The nanobody described here covered a stretch of β-sheet on the iron donor protein CyaY, along with two adjoining loops that carried acidic side chains. All structures and binding effects below were computed, not measured.

CyaY sequence: MLRRRLSGSSVSMTNQEYLHLADACLDRVANWLEGLDPEEVDYSTTDGMVSLDFPDGKKFVLNRQSGNSQMWLAAGVRAWHYNWSPESQAWLDDKDQHELYARIAEVVGEKIGRTVTL

Starting nanobody: QWQLVESGGGLVQAGGSLRLSCTASGFTFSLSTMGWYRQTAGNEREWVAFIRMSGRTSYADSVKGRFTISRDNAKNTVYLQMNSLKPEDTAVYYCAATAPIVTPDETLVDEYWGQGTPVTVSS

In silico complex, binder last:
Amino acid sequence: MLRRRLSGSSVSMTNQEYLHLADACLDRVANWLEGLDPEEVDYSTTDGMVSLDFPDGKKFVLNRQSGNSQMWLAAGVRAWHYNWSPESQAWLDDKDQHELYARIAEVVGEKIGRTVTL
Amino acid sequence: QWQLVESGGGLVQAGGSLRLSCTASGFTFSLSTMGWYRQTAGNEREWVAFIRMSGRTSYADSVKGRFTISRDNAKNTVYLQMNSLKPEDTAVYYCAATAPIVTPDETLVDEYWGQGTPVTVSS
């Protein structure tokens, strides 16, 4: 990204804007999980976190990480950190820029043995 | 520092009952999946039962209808009620937990194991 504001300000997002976006993300994922069969995957929410449970005893976790203004996803031994992109209106991985909801659908789909979309 | 402490094992006659307990500390118990495994000499650990954070349960076919897993989140404790015990149920029973860890530096899911409680079912 080569475009920048001339004021030298890089304030892309206030803490209140981040919390709104992060909590909306958690709510969207929780609402999506509510529409799935709880025998295949169920979930619980706490402040800043959605935890996913599978019949084989494994768990995934999505949490806001306010200290970095990110969303963090853990799925088995894999973990990813996402920045909000105002240009894309999406949470993008901070290393390879993949999209958060697509990754969640991918890892949940792998776990339950069928294709799902978020 | 996490801890899982099993209790309630012992010697019991076939057809009898035992209740195993496992008390947890050092992780968020209410967000955990708790489970029991068992192991006989010379064999791999065998899964027995899980209870998810929602209270949903699953059981190995060999124990369905005889064993019941339950949890008490206020006491950080999971139970295994074992009824209609058979000599084949003789094993060391292990408590296990899978729980999230969220810190400023990492988010991960970790697995914890107890040291085991022996159960002997005699004829």

Numbering ran sequentially along each chain, without an antibody scheme. CDR2 faced the target's acidic E39, D42 and D53, CDR1 lay near T46 and G57, and CDR3 reached from K58 to W72. Each mutant was made from, and compared with, the best design so far, called the template.

## Mutant 1: F50M/R52S

Binder F50 rested on target D56 and G57, while R52 touched target D53 and F54 and hydrogen-bonded to the backbone of P38 and E39. The mutant was predicted to bind more weakly. M50 kept only G57, and S52 merely grazed D53. Serine's short reach may have contributed, although neither swap was tested alone.

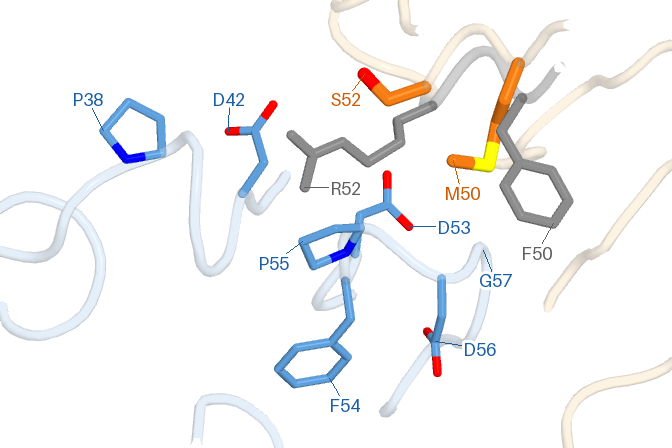
F50M/R52S near target P38, D53, D56 and G57, with old side chains gray, new ones orange and target residues blue. Each close-up shows one of several predicted models, with close polar atoms joined by dashes; the text counts only contacts that most of the models share.

## Mutant 2: L31I/L108R

Binder L31 lay against target T46 and made a backbone hydrogen bond to K59; L108 just brushed A74. Predicted binding improved, and this became the template. I31 kept the backbone bond and leaned on target M49, R108 stayed peripheral, and binder M53 lost some contacts. These changes did not readily explain the gain.

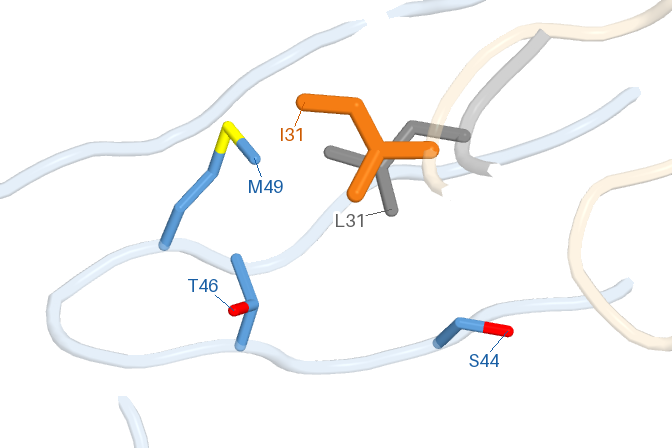
L31I beside target S44, T46 and M49.

## Mutant 3: P100F

In CDR3, P100 sat on target K59 and V61. Phenylalanine here was computed to be strongly unfavorable. The ring added contacts with target M49 and S51, while binder I31 lost M49. Crowding, or the loss of proline's restraint on the loop, probably outweighed the extra packing.

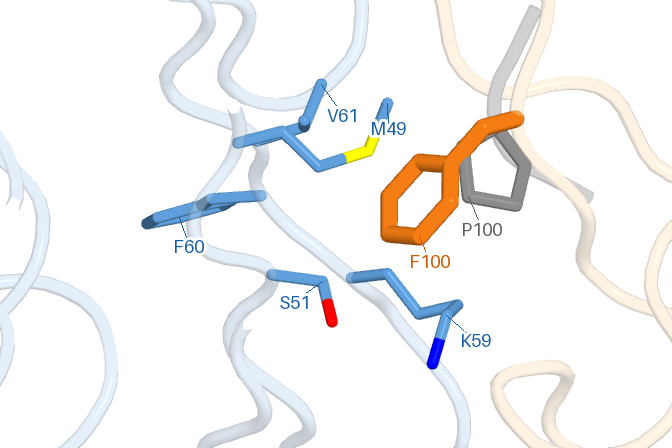
P100F among target M49, S51, K59 and V61.

## Mutant 4: R56K/T103S

Binder R56 touched target P38 and formed salt bridges with E39 and D42, and the backbone of binder T103 hydrogen-bonded to Q65. Predicted binding was essentially unchanged, so the template stayed. K56 retained only the D42 bridge, and binder R52 gained one there, perhaps compensating. S103 preserved the backbone bond, which needed no threonine methyl group.

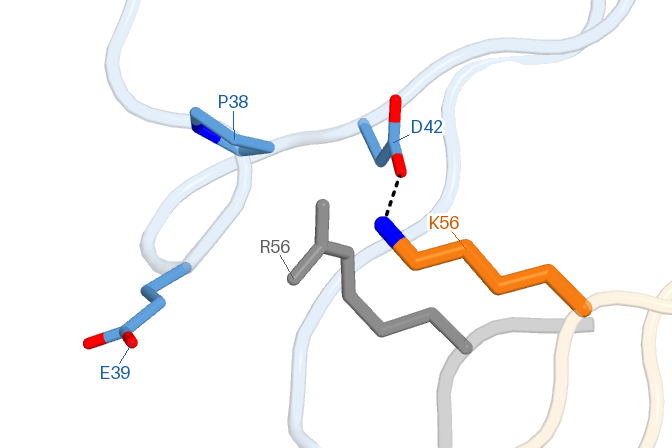
R56K near target P38, E39 and D42.

## Mutant 5: T107S

Binder T107 nestled against target V61, N63 and W72 and hydrogen-bonded to N63. With serine, predicted binding was reduced. The hydrogen bond and W72 contact survived, but both S107 and binder P100 lost touch with V61. Threonine's methyl group apparently supplied useful packing at this spot.

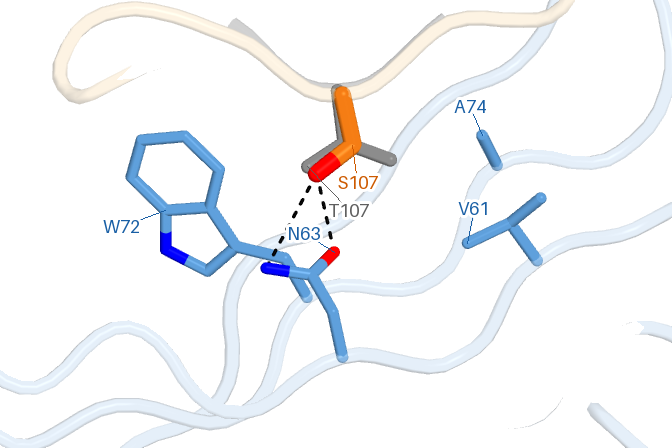
T107S beside target V61, N63, W72 and A74.

## Mutant 6: R52D/M53T

In the template, binder R52 lay against target D53, and binder M53 against S44. The mutant was far inferior by the score. Neither new residue held a stable contact, and the nanobody shifted position. Aspartate may have been repelled by the acidic patch, though the threonine could also have been responsible.

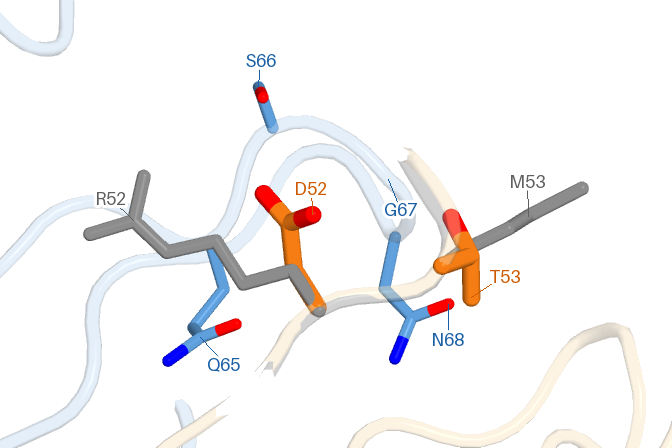
R52D/M53T with target Q65, S66, G67 and N68, the old binder laid onto the new pose.

## Mutant 7: T107V/E111W

Binder T107 combined packing with a hydrogen bond to target N63, while E111 formed a salt bridge with target K58. The pair was computed to be highly unfavorable. V107 touched V61, W72 and A74 but had no hydroxyl for N63, and W111 lay on G57 without the bridge. Nonpolar contact seemed a poor substitute for one or both polar interactions.

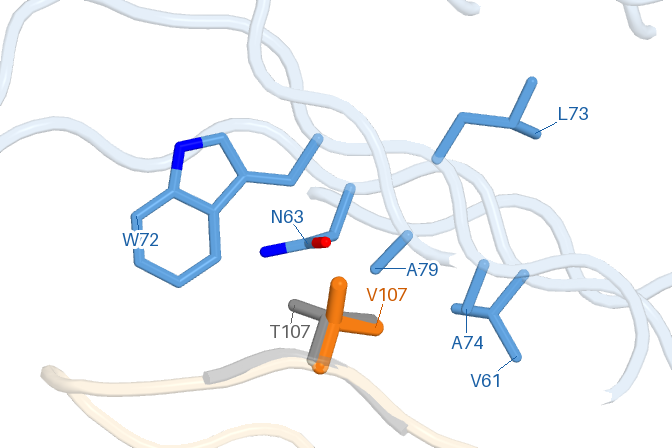
T107V among target V61, N63, W72 and A74.

## Mutant 8: F50L

The ring of binder F50 covered target D56 and G57. The leucine mutant was predicted to bind more tightly and became the template. L50 touched only G57. A smaller, branched side chain may have suited this loop, but contacts alone could not explain the gain, since methionine had made the same contact in mutant 1.

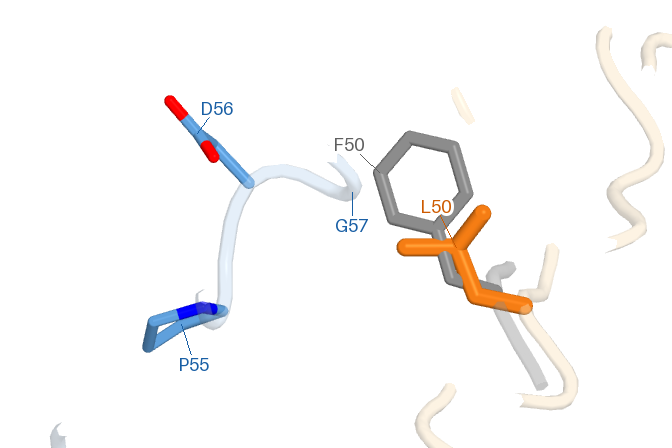
F50L beside target P55, D56 and G57.

## Mutant 9: T107V/V109Q

Binder T107 met target V61, N63 and W72, and nearby V109 rested on K59. Predicted binding fell sharply. The complex could not be modelled reliably, leaving the new contacts unknown. Loss of the hydroxyl at 107 was again a plausible cause, but T107V was never tested alone.

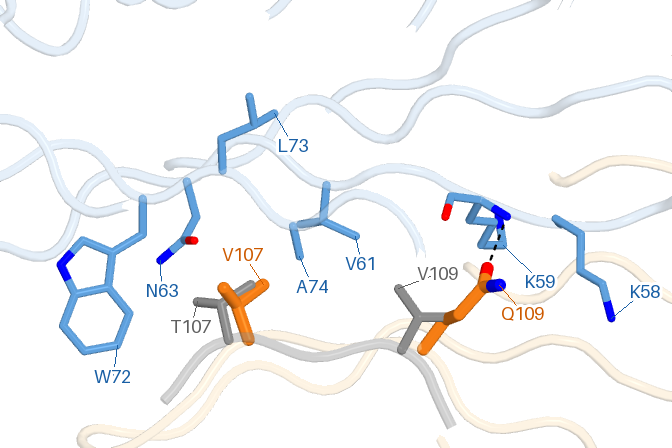
T107V/V109Q near target K59, V61, N63 and W72.

## Mutant 10: R52Y/M53E

Binder R52 touched target D53 and hydrogen-bonded to the backbone of F54, while binder M53 lay on S44 and T46. This mutant was superior by the score, and both swaps entered the template. Y52 stayed against target D53. Binder E53 kept S44, hydrogen-bonded to T46 and S51, and formed a salt bridge with K59; binder T33 also gained a bond to D53. This polar network probably outweighed the like-charge repulsion between E53 and target D53, although tyrosine's share could not be separated.

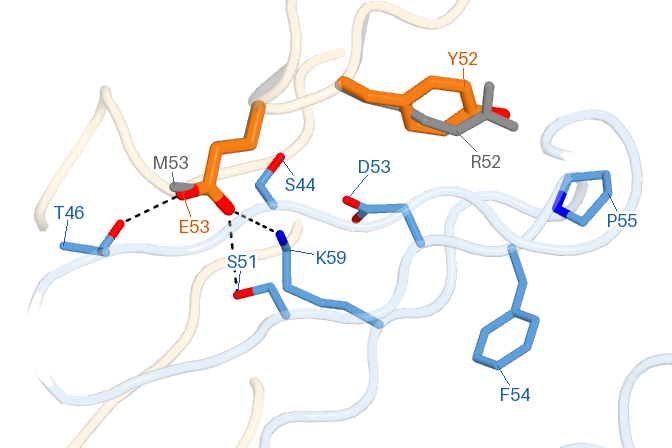
R52Y/M53E among target S44, T46, S51, D53 and K59.

## Mutant 11: Y52N/E111D

Binder Y52 leaned on target D53, and E111 both touched and charge-paired with target K58. The swaps were computed to be roughly neutral and were not kept. N52 hydrogen-bonded to D42 and D53, and D111 preserved the salt bridge. Hydrogen bonds lost by binder T33 and S54 may have offset the new ones.

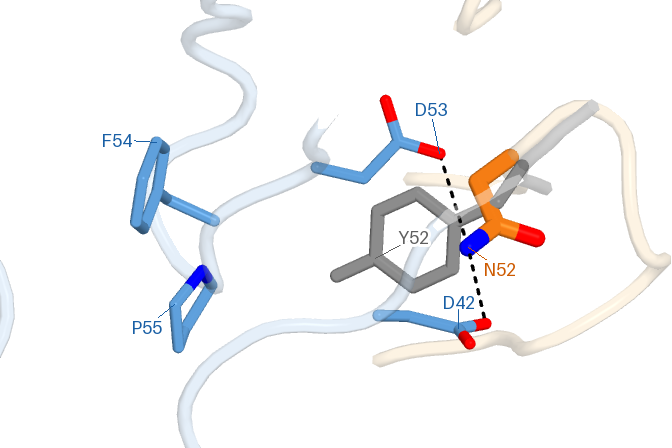
Y52N near target D42, D53, F54 and P55.

## Mutant 12: S54F/R56K

Binder S54 hydrogen-bonded to target D42 and, through its backbone, to S44; R56 touched P38 and D42 and paired with E39. Predicted binding hardly moved, leaving the template in place. The new phenylalanine spread over target D42, Y43 and S44, and K56 bridged to E39 and D42. Added packing may have balanced the hydrogen bonds lost at binder positions 33, 53 and 54.

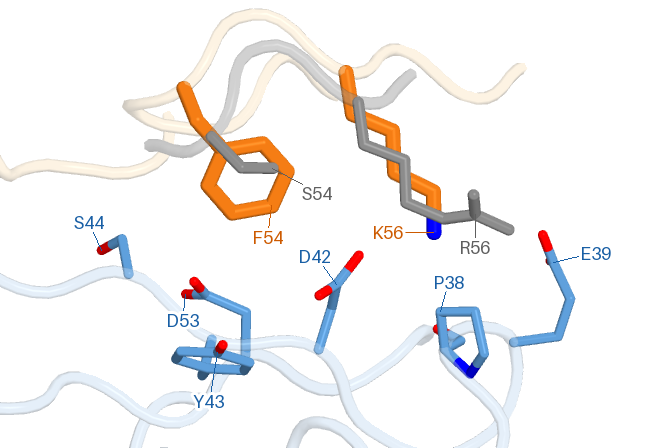
S54F/R56K beside target E39, D42, Y43 and S44.

## Mutant 13: T33W/P100W

Binder T33 hydrogen-bonded to target D53, and P100 lay over K59 and V61. The double tryptophan mutant was predicted to bind far more weakly. No dependable placement emerged from which to read contacts. A bulky ring at 100 was a likely culprit, given P100F, while the effect of T33W remained unresolved.

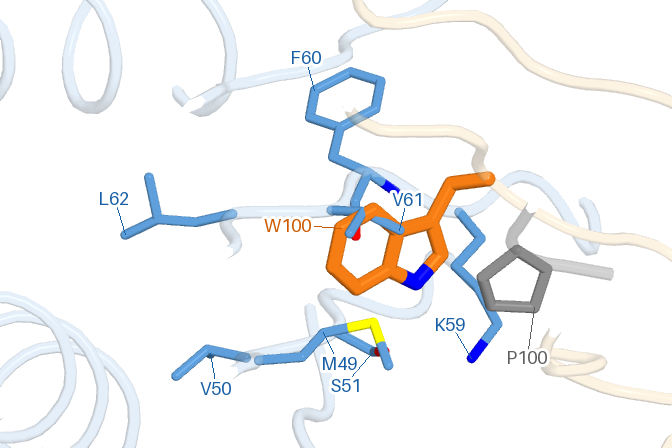
P100W near target M49, S51, K59 and V61, the mutant laid onto the template's pose.

## Mutant 14: R56W/E111W

Binder R56 and E111 formed salt bridges with target E39 and K58, respectively. Replacing both greatly reduced predicted binding, and the nanobody's position became uncertain. Lost charge pairing, added bulk or both could have been responsible.

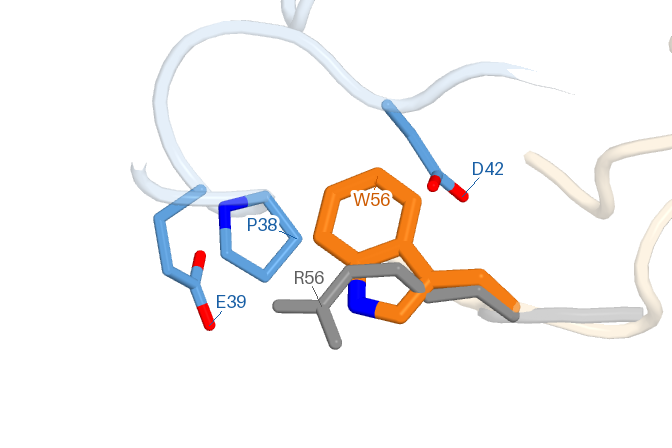
R56W near target P38, E39 and D42, the mutant laid onto the template's pose.

## Mutant 15: R56K/R108L

Binder R56 engaged target P38, E39 and D42, whereas R108 only skimmed A74. The mutant was inferior by the score and was set aside. K56 bonded to the P38 backbone and paired with D42, L108 remained marginal, and binder E53 and S54 lost hydrogen bonds. Because R56K had appeared in two neutral mutants and L108R in a favorable one, losing R108 was the likelier cause, though its contacts did not show why.

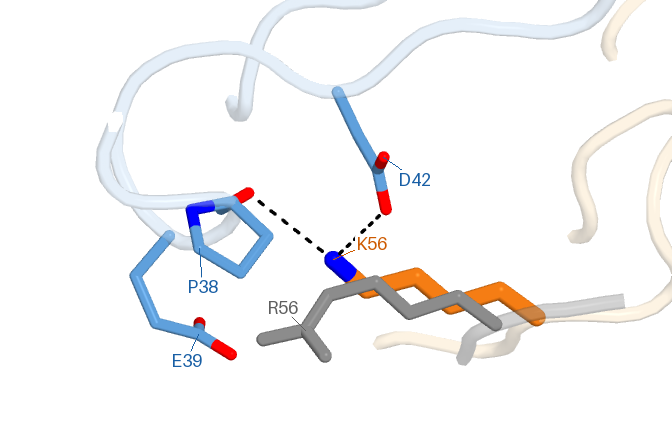
R56K beside target P38, E39 and D42.

## The best design and its interface

Mutant 10 was the best overall, carrying L31I/F50L/R52Y/M53E/L108R. It was predicted to bind far more tightly than the start, with a confidently modelled interface.

Final nanobody: QWQLVESGGGLVQAGGSLRLSCTASGFTFSISTMGWYRQTAGNEREWVALIYESGRTSYADSVKGRFTISRDNAKNTVYLQMNSLKPEDTAVYYCAATAPIVTPDETRVDEYWGQGTPVTVSS

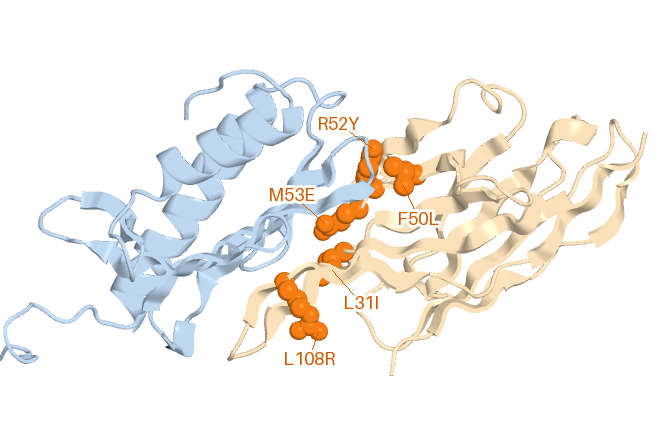
The final complex, with CyaY pale blue, the nanobody pale orange and side chains that differ from the start as orange spheres.

In CDR3, the predictions favored proline at 100 over target K59 and V61, and threonine at 107 to pack on V61 while hydrogen-bonding to N63. Single swaps supported both, as one did leucine at CDR2 position 50 against G57.

Paired swaps gave less direct guidance. They favored glutamate at binder 53, reaching target T46, S51 and K59, alongside tyrosine or asparagine at 52. They also pointed to a positive side chain at 56 facing E39 and D42, an acidic one at 111 facing K58, and isoleucine at 31 together with arginine at 108. The predictions argued against large rings at 100 and serine at 107 and, less certainly, against valine at 107, serine or aspartate at 52, and tryptophan in place of the charged residues at 56 and 111.